Student: The target is a histidine triad (HIT) family protein from Pseudomonadota.

Target sequence: MSSALSLESPAVLKHIDIYQTLINRMAANSAACKQWAITLVSAILVFALEKGSAEAAAVAVIPVFMFYFLDTYYLSLERKFRGAYSSFLDKLHGSTLNINELYRVTVDRKLPTNFLSALLSWSVWPFYLGMMGLALLGVIW

Starting binder: GIEELVEAYKKRIEEILDNDDDDIPDKDIKRASIIEALKLGIELSKMPGGADYFIDFLEWYIDLVKKKYPKQVRGILMAEFLLFFVKMYANW

A model of the two together, with the target as the first chain:
């Protein structure tokens, strides 16, 4: 009867670390998307303003949309890992955790629903709407 | 250093905005100044701690443009958007 795991088990502590690492990596990737969006939009605006070209400034729309969807993807994965982590903790506290579940990270593959929810997150869409506004300021200059 | 880079850009911007050639439209003068500001932001984004210097620079730039061109909405708005986003999201 070795299927019961304690809170102090090295395997349980390592599994907790795995979840935290994955969650933190997704959050870091989301922050990087925002930093790249600012940098690329700024670089495109410099080029467009030097040439006096509205068409060149409109190119900034492309990276805004690209990083919006990529940021949303990382947020959706972060939410899935947090959900999987919460489920893991529930099983751990209820003593129903199977040793075969250790070191496996299982996530819900209902990507369209989770992705659409992340698209409308307050941590994502206001930033990219603001970036689109910045690009449009370059177009109408 | 960073301080020298920022001062070089400030001097160029002051020279651009102090241009009193009547043949150059105010629009083109302000465009040239915001281009230099954006270029400084790109350079500072490559440097650790550069965000704090860019925030101070943008506050200086906004004050300068408001004094020189108080009715220039687009350039001031672009600089204020940049200031807001750098304050909220920058970790450089």
């Amino acid at each position: 009867m070795s299927s019961a795991l304690s809170l102090e088990s090295p395997a349980v502590l390592k599994h907790i670390d795995i979840y935290q690492t994955l969650i933190n990596r997704m959050a870091a990737n989301s922050a990087a998307c925002k930093q790249w969006a600012i940098t690329l939009v700024s670089a495109i605006l410099v080029f467009a303003l030097e040439k006096g070209s509205a068409e060149a400034a409109a190119v900034a729309v492309i990276p805004v949309f690209m990083f919006y969807f990529l940021d949303t993807y990382y947020l959706s994965l972060e939410r899935k890992f947090r959900g999987a982590y919460s489920s893991f903790l529930d099983k751990l506290h209820g003593s129903t955790l199977n040793i075969n579940e250790l070191y496996r990270v299982t996530v819900d593959r209902k990507l369209p629903t989770n992705f659409l929810s992340a698209l409308l997150s307050w941590s994502v869409w206001p930033f990219y709407l603001g970036m689109m506004g910045l690009a449009l300021l370059g177009v109408i200059w | 250093g960073i301080e020298e880079l920022v001062e070089a850009y400030k001097k160029r911007i002051e020279e651009i905005l102090d241009n009193d050639d009547d043949d150059i439209p105010d629009k083109d003068i302000k465009r040239a100044s915001i281009i230099e500001a954006l270029k400084l932001g790109i350079e500072l984004s490559k440097m650790p701690g550069g965000a704090d210097y860019f925030i101070d620079f943008l506050e200086w730039y906004i004050d300068l443009v408001k004094k020189k061109y108080p009715k220039q909405v687009r350039g001031i708005l672009m600089a204020e958007f940049l200031l807001f986003f750098v304050k909220m999201y920058a970790n450089w």

Tutor: All structures and binding effects discussed here are computed, not measured.

Student: What does Leu38Val do to the binder?

Tutor: Its predicted effect is strongly negative. Leu38, in binder helix 2, rests against target Val46, and with valine the binder cannot be placed reliably. The shorter side chain probably cannot reach far enough across the interface.

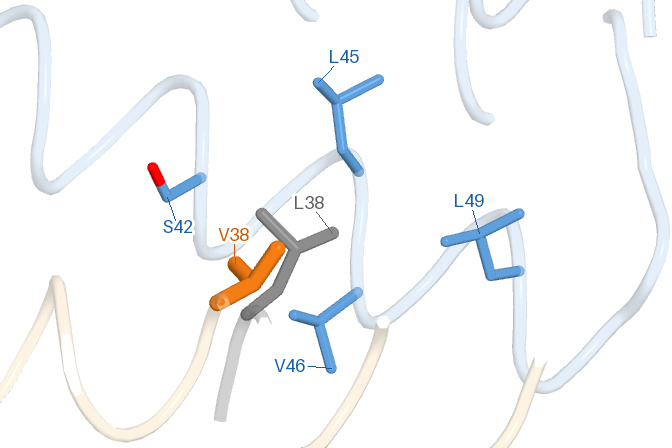
Leu38Val, with the old side chain gray, the new one orange, and target Ser42, Leu45, Val46 and Leu49 blue. Only one of the repeated predictions is pictured each time, with dashes for its possible hydrogen bonds; the text counts only contacts that most of the models share.

Student: And Lys39Tyr, next door?

Tutor: The prediction is strongly negative. Binder Lys39 touches target Val46 and forms a salt bridge with target Glu50. Tyrosine lacks the positive charge, which may be why no convincing complex emerges.

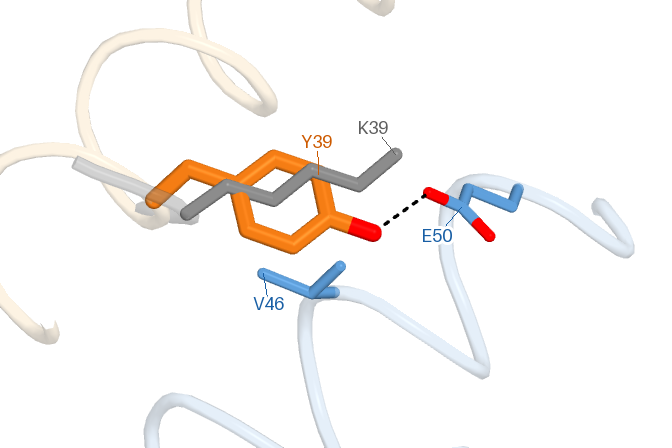
Lys39Tyr beside target Val46 and Glu50.

Student: How does Ile42Leu fare?

Tutor: The predicted effect is neutral, so the parent stays. Ile42 in binder helix 2 meets target Ser42 and Ala43; the equally nonpolar leucine keeps both and adds Thr39. Elsewhere, binder Arg74 loses its packing against target Trp141.

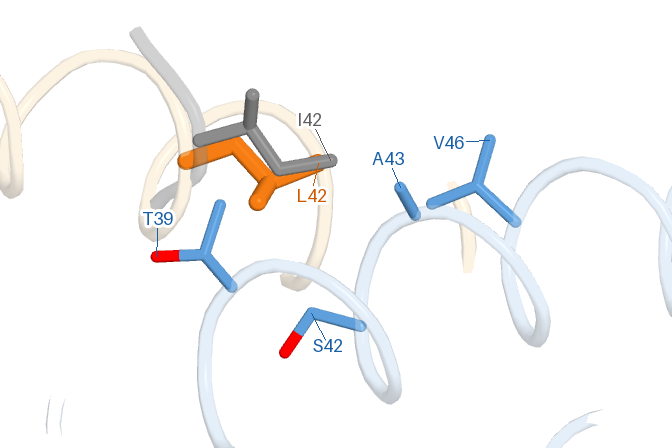
Ile42Leu among target Thr39, Ser42, Ala43 and Val46.

Student: What about Ile35Trp?

Tutor: A large negative effect is predicted. Ile35 in binder helix 2 lies against target Leu49 and Glu50. The variant has no dependable docked arrangement, perhaps because tryptophan's double ring is too bulky here.

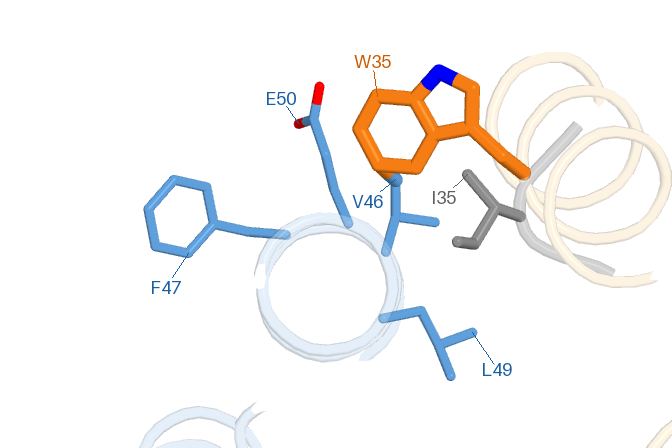
Ile35Trp near target Val46, Phe47, Leu49 and Glu50.

Student: What happens with Ile42Lys?

Tutor: It comes out strongly negative in the predictions, and the binder's placement becomes uncertain. Since leucine is tolerated, the likely problem is burying a charge against target Ser42 and Ala43, which cannot neutralize it.

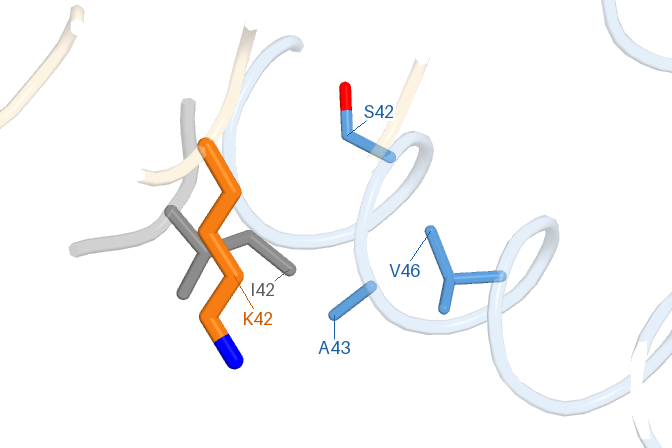
Ile42Lys facing target Ser42, Ala43 and Val46.

Student: And Lys39Ile?

Tutor: The computed effect is strongly negative, with no trustworthy bound structure. Isoleucine could in principle suit target Val46, but it cannot pair with Glu50, suggesting that nonpolar contact alone is insufficient.

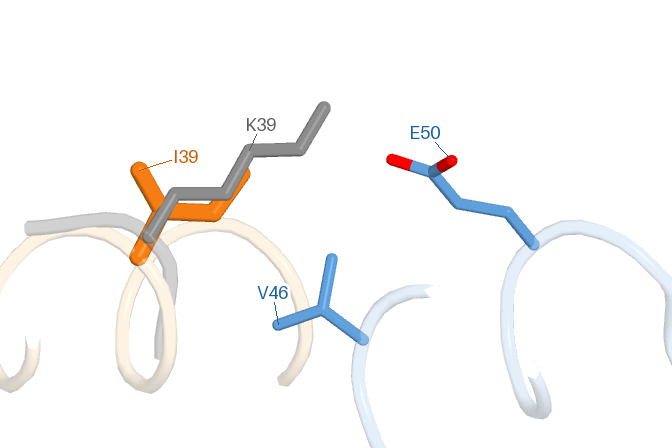
Lys39Ile alongside target Val46 and Glu50.

Student: What comes of Phe85Asn?

Tutor: The predicted effect is strongly positive, and this variant becomes the parent. In binder helix 4, asparagine keeps phenylalanine's contacts with target Phe127, Gly130 and Met131 and adds a hydrogen bond to the Gly130 backbone.

A smaller side chain may let the binder settle differently. Binder Leu38 now reaches target Ser42 and Leu45, and binder Ser45 gains a backbone hydrogen bond with target Gln35. Meanwhile, binder Met78 and Tyr89 lose touch with target Leu134 and Phe127, respectively.

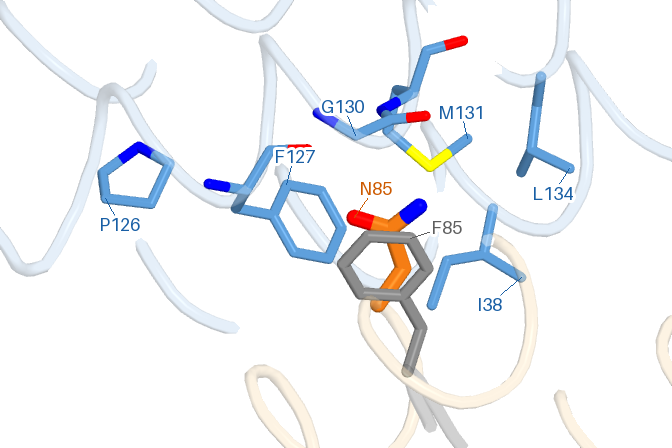
Phe85Asn with target Phe127, Gly130, Met131 and their neighbors.

Student: How about Lys30Val + Phe81Leu?

Tutor: Together they have a positive predicted effect, and both are carried forward. In binder helix 2, Lys30 only grazes target Trp141, whereas valine sets a nonpolar surface against it. In helix 4, Phe81 contacts target Leu134 and Leu137, while leucine contacts Gly133 and Leu134. Either replacement, or both, could account for the gain.

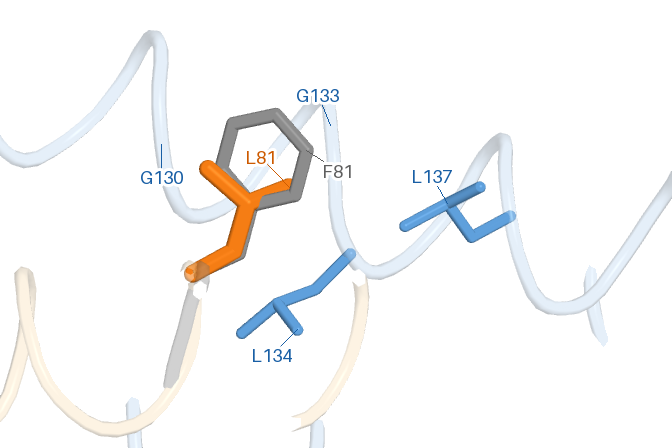
Phe81Leu beside target Gly130, Gly133, Leu134 and Leu137.

Student: What does Leu82Glu + Asn85Tyr do?

Tutor: This pair is negative in the predictions. Position 82 in binder helix 4 trades nonpolar contact with target Leu134 for a hydrogen bond to target Ser42. Binder Tyr85 keeps asparagine's neighbors and bonds to the backbone of target Phe127 and Gly130. Binder Lys27 and Arg74 gain contacts, but Leu38 and Ser45 lose those that came with Phe85Asn. A partly buried charge or the larger ring might be responsible.

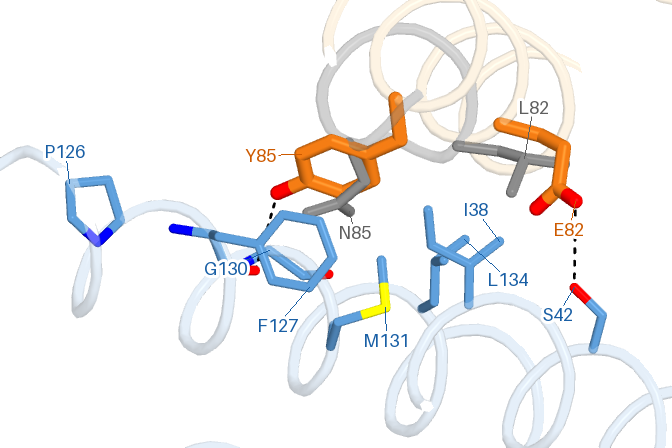
Leu82Glu + Asn85Tyr near target Ser42, Phe127, Gly130 and Leu134.

Student: And Lys39Arg?

Tutor: Predicted binding is essentially unchanged, and the parent keeps lysine. Arginine preserves both the contact with target Val46 and the salt bridge to Glu50, consistent with positive charge being what matters.

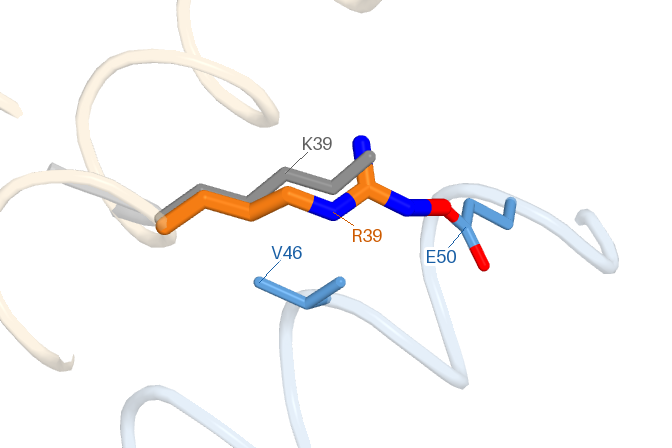
Lys39Arg next to target Val46 and Glu50.

Student: What about Arg31Met?

Tutor: Its computed effect is neutral, so it is not retained. From binder helix 2, either side chain lies against target Leu49 and Trp141. This position seems to contribute through its long chain more than its charge.

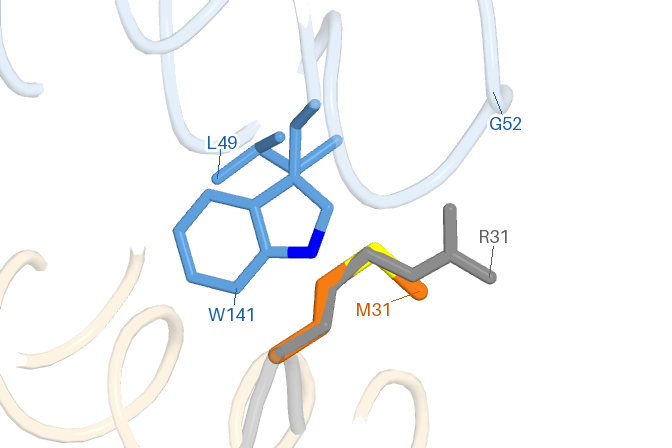
Arg31Met with target Leu49, Gly52 and Trp141.

Student: How does Lys39Phe + Leu82Gly compare with the parent?

Tutor: A negative effect is predicted. Binder Phe39 still touches target Val46 but forfeits the salt bridge to Glu50. Binder Gly82, having no side chain, scarcely reaches target Leu134. Both losses are plausible causes, and their shares cannot be separated.

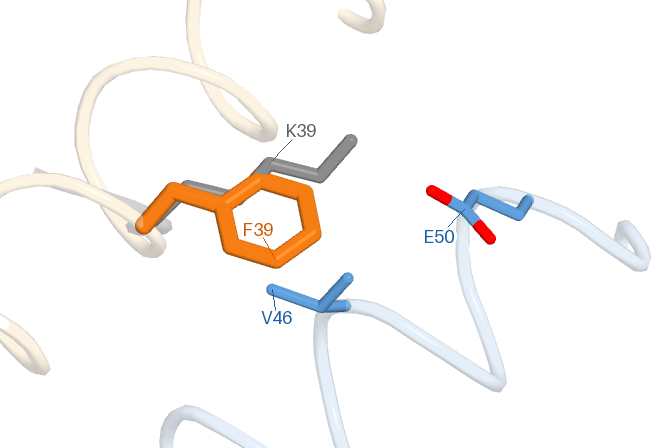
Lys39Phe facing target Val46 and Glu50.

Student: What happens with Asn85Phe?

Tutor: Restoring phenylalanine has a negative predicted effect. The ring keeps target Phe127, Gly130 and Met131 as neighbors and adds Pro126. However, binder Phe84 and Met88 lose contact with that proline, and binder Leu81 with target Gly133. The bulkier residue may hold the surrounding helix away.

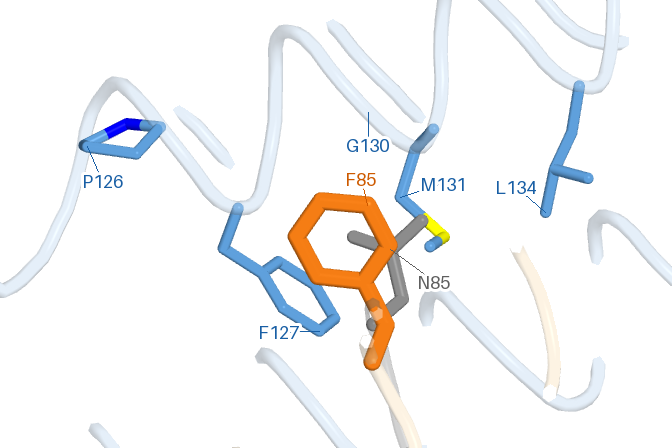
Asn85Phe among target Pro126, Phe127, Gly130 and Met131.

Student: And Ile34Leu + Phe84Tyr?

Tutor: The prediction is neutral, and neither replacement is kept. Position 34 in binder helix 2 touches target Trp141 either way. In helix 4, Tyr84 retains phenylalanine's contact with target Pro126, hydrogen-bonds to its backbone and reaches Gly130. Binder Met78 also regains target Leu134. The contacts do not explain why these additions bring no benefit.

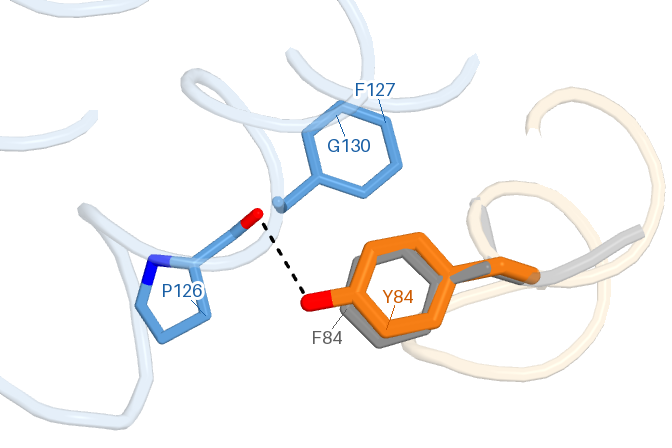
Phe84Tyr beside target Pro126, Phe127 and Gly130.

Student: What does Ser45Met do?

Tutor: Its predicted effect is positive, making this variant the parent. Ser45 in binder helix 2 has a hydrogen bond to target Thr39 and a backbone hydrogen bond with Gln35. Methionine gives up the former, keeps the latter and nestles against target Gln35 and Ile38. Covering that surface probably outweighs the lost bond.

Elsewhere, binder Asn85 gains a hydrogen bond to the backbone of target Phe127, and binder Tyr89 loses one to target Gln35 while reaching Ala31.

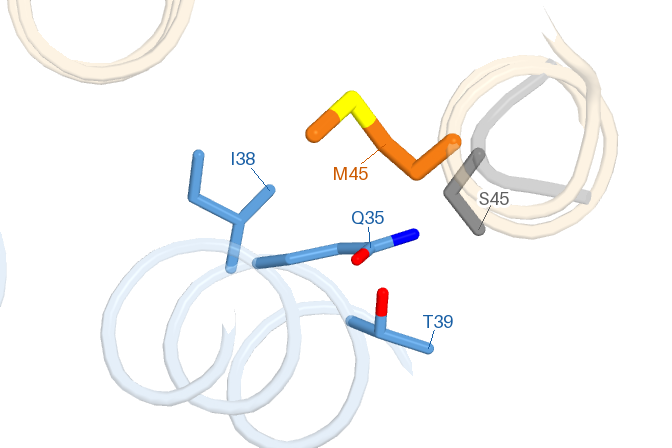
Ser45Met near target Gln35, Ile38 and Thr39.

Student: How about Arg74Lys?

Tutor: No appreciable change is predicted, so arginine stays. Both residues, from binder helix 4, hydrogen-bond to the backbone of target Ile140, which may make them interchangeable. Lysine also leans against that isoleucine, and binder Arg31 gains a bond to the backbone of target Trp141.

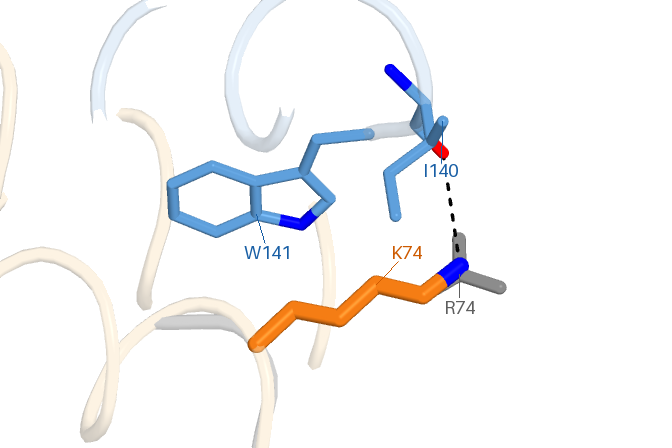
Arg74Lys alongside target Ile140 and Trp141.

Student: What does Asn85Tyr do by itself?

Tutor: The predicted effect is large and negative. Tyrosine keeps the contacts with target Phe127, Gly130 and Met131, adds Pro126, and shifts the hydrogen bond from the backbone of Phe127 to that of Pro126. Packing is lost between binder Met45 and target Gln35, binder Phe84 and target Pro126, and binder Tyr89 and target Ala31. As with phenylalanine, a ring here appears to disturb the wider fit.

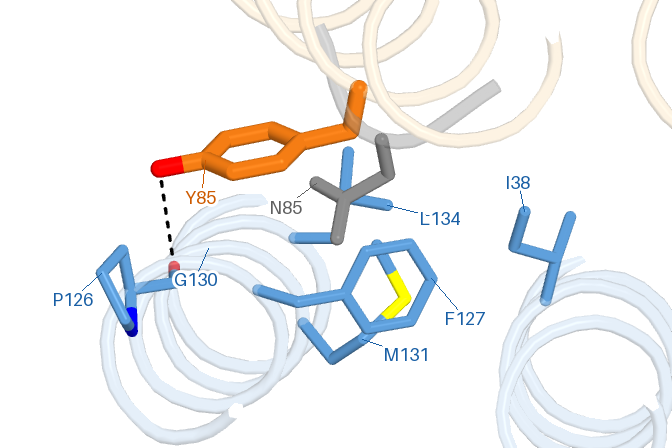
Asn85Tyr with target Pro126, Phe127, Gly130 and Met131.

Student: And Ile42Val?

Tutor: It is neutral in the predictions, leaving the parent unchanged. Valine seems large enough to maintain the contacts with target Ser42 and Ala43. Binder Asn85 loses its bond to the backbone of target Phe127, suggesting that asparagine's advantage owes more to size than to that bond.

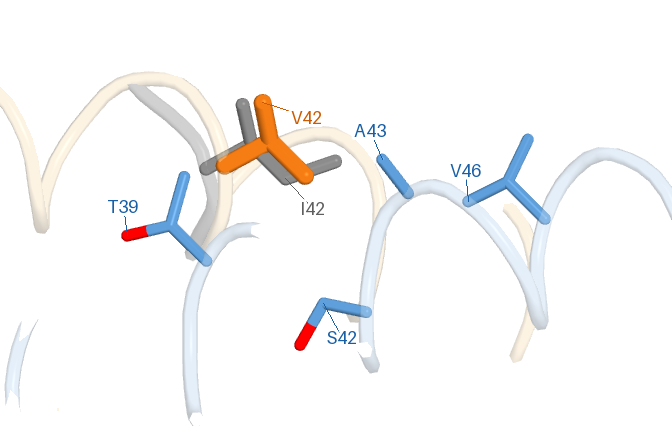
Ile42Val facing target Thr39, Ser42, Ala43 and Val46.

Student: Which design is best overall?

Tutor: The one carrying Lys30Val + Ser45Met + Phe81Leu + Phe85Asn. Relative to the start, the predicted effect is strongly positive, and the interface is modelled with confidence.

Final binder: GIEELVEAYKKRIEEILDNDDDDIPDKDIVRASIIEALKLGIELMKMPGGADYFIDFLEWYIDLVKKKYPKQVRGILMAELLLFNVKMYANW

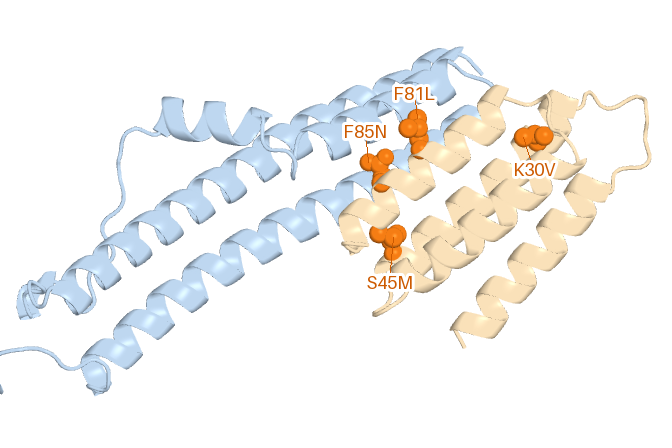
The whole final complex, with the target pale blue, the binder pale orange, and the side chains of Lys30Val + Ser45Met + Phe81Leu + Phe85Asn as orange spheres.

Student: What does this target want from a binder?

Tutor: The predictions favor a largely nonpolar face built from binder helices 2 and 4. On helix 2, that means Ile35 and Leu38 against target Leu49 and Val46, an aliphatic residue at 42, and methionine at 45 reaching target Gln35 and Ile38. Binder position 39 does best with lysine or arginine opposite target Glu50.

On helix 4, they favor compact asparagine at 85, against target Phe127, Gly130 and Met131. Binder Val30 and Leu81, meeting target Trp141 and Leu134, are supported as a pair. Leucine looks prudent at binder position 82, though its replacements are never isolated, while 31 accepts methionine and 74 accepts lysine.

In the binder, the predictions favor avoiding tryptophan at 35, valine at 38, loss of the charge at 39, lysine at 42, and phenylalanine or tyrosine at 85.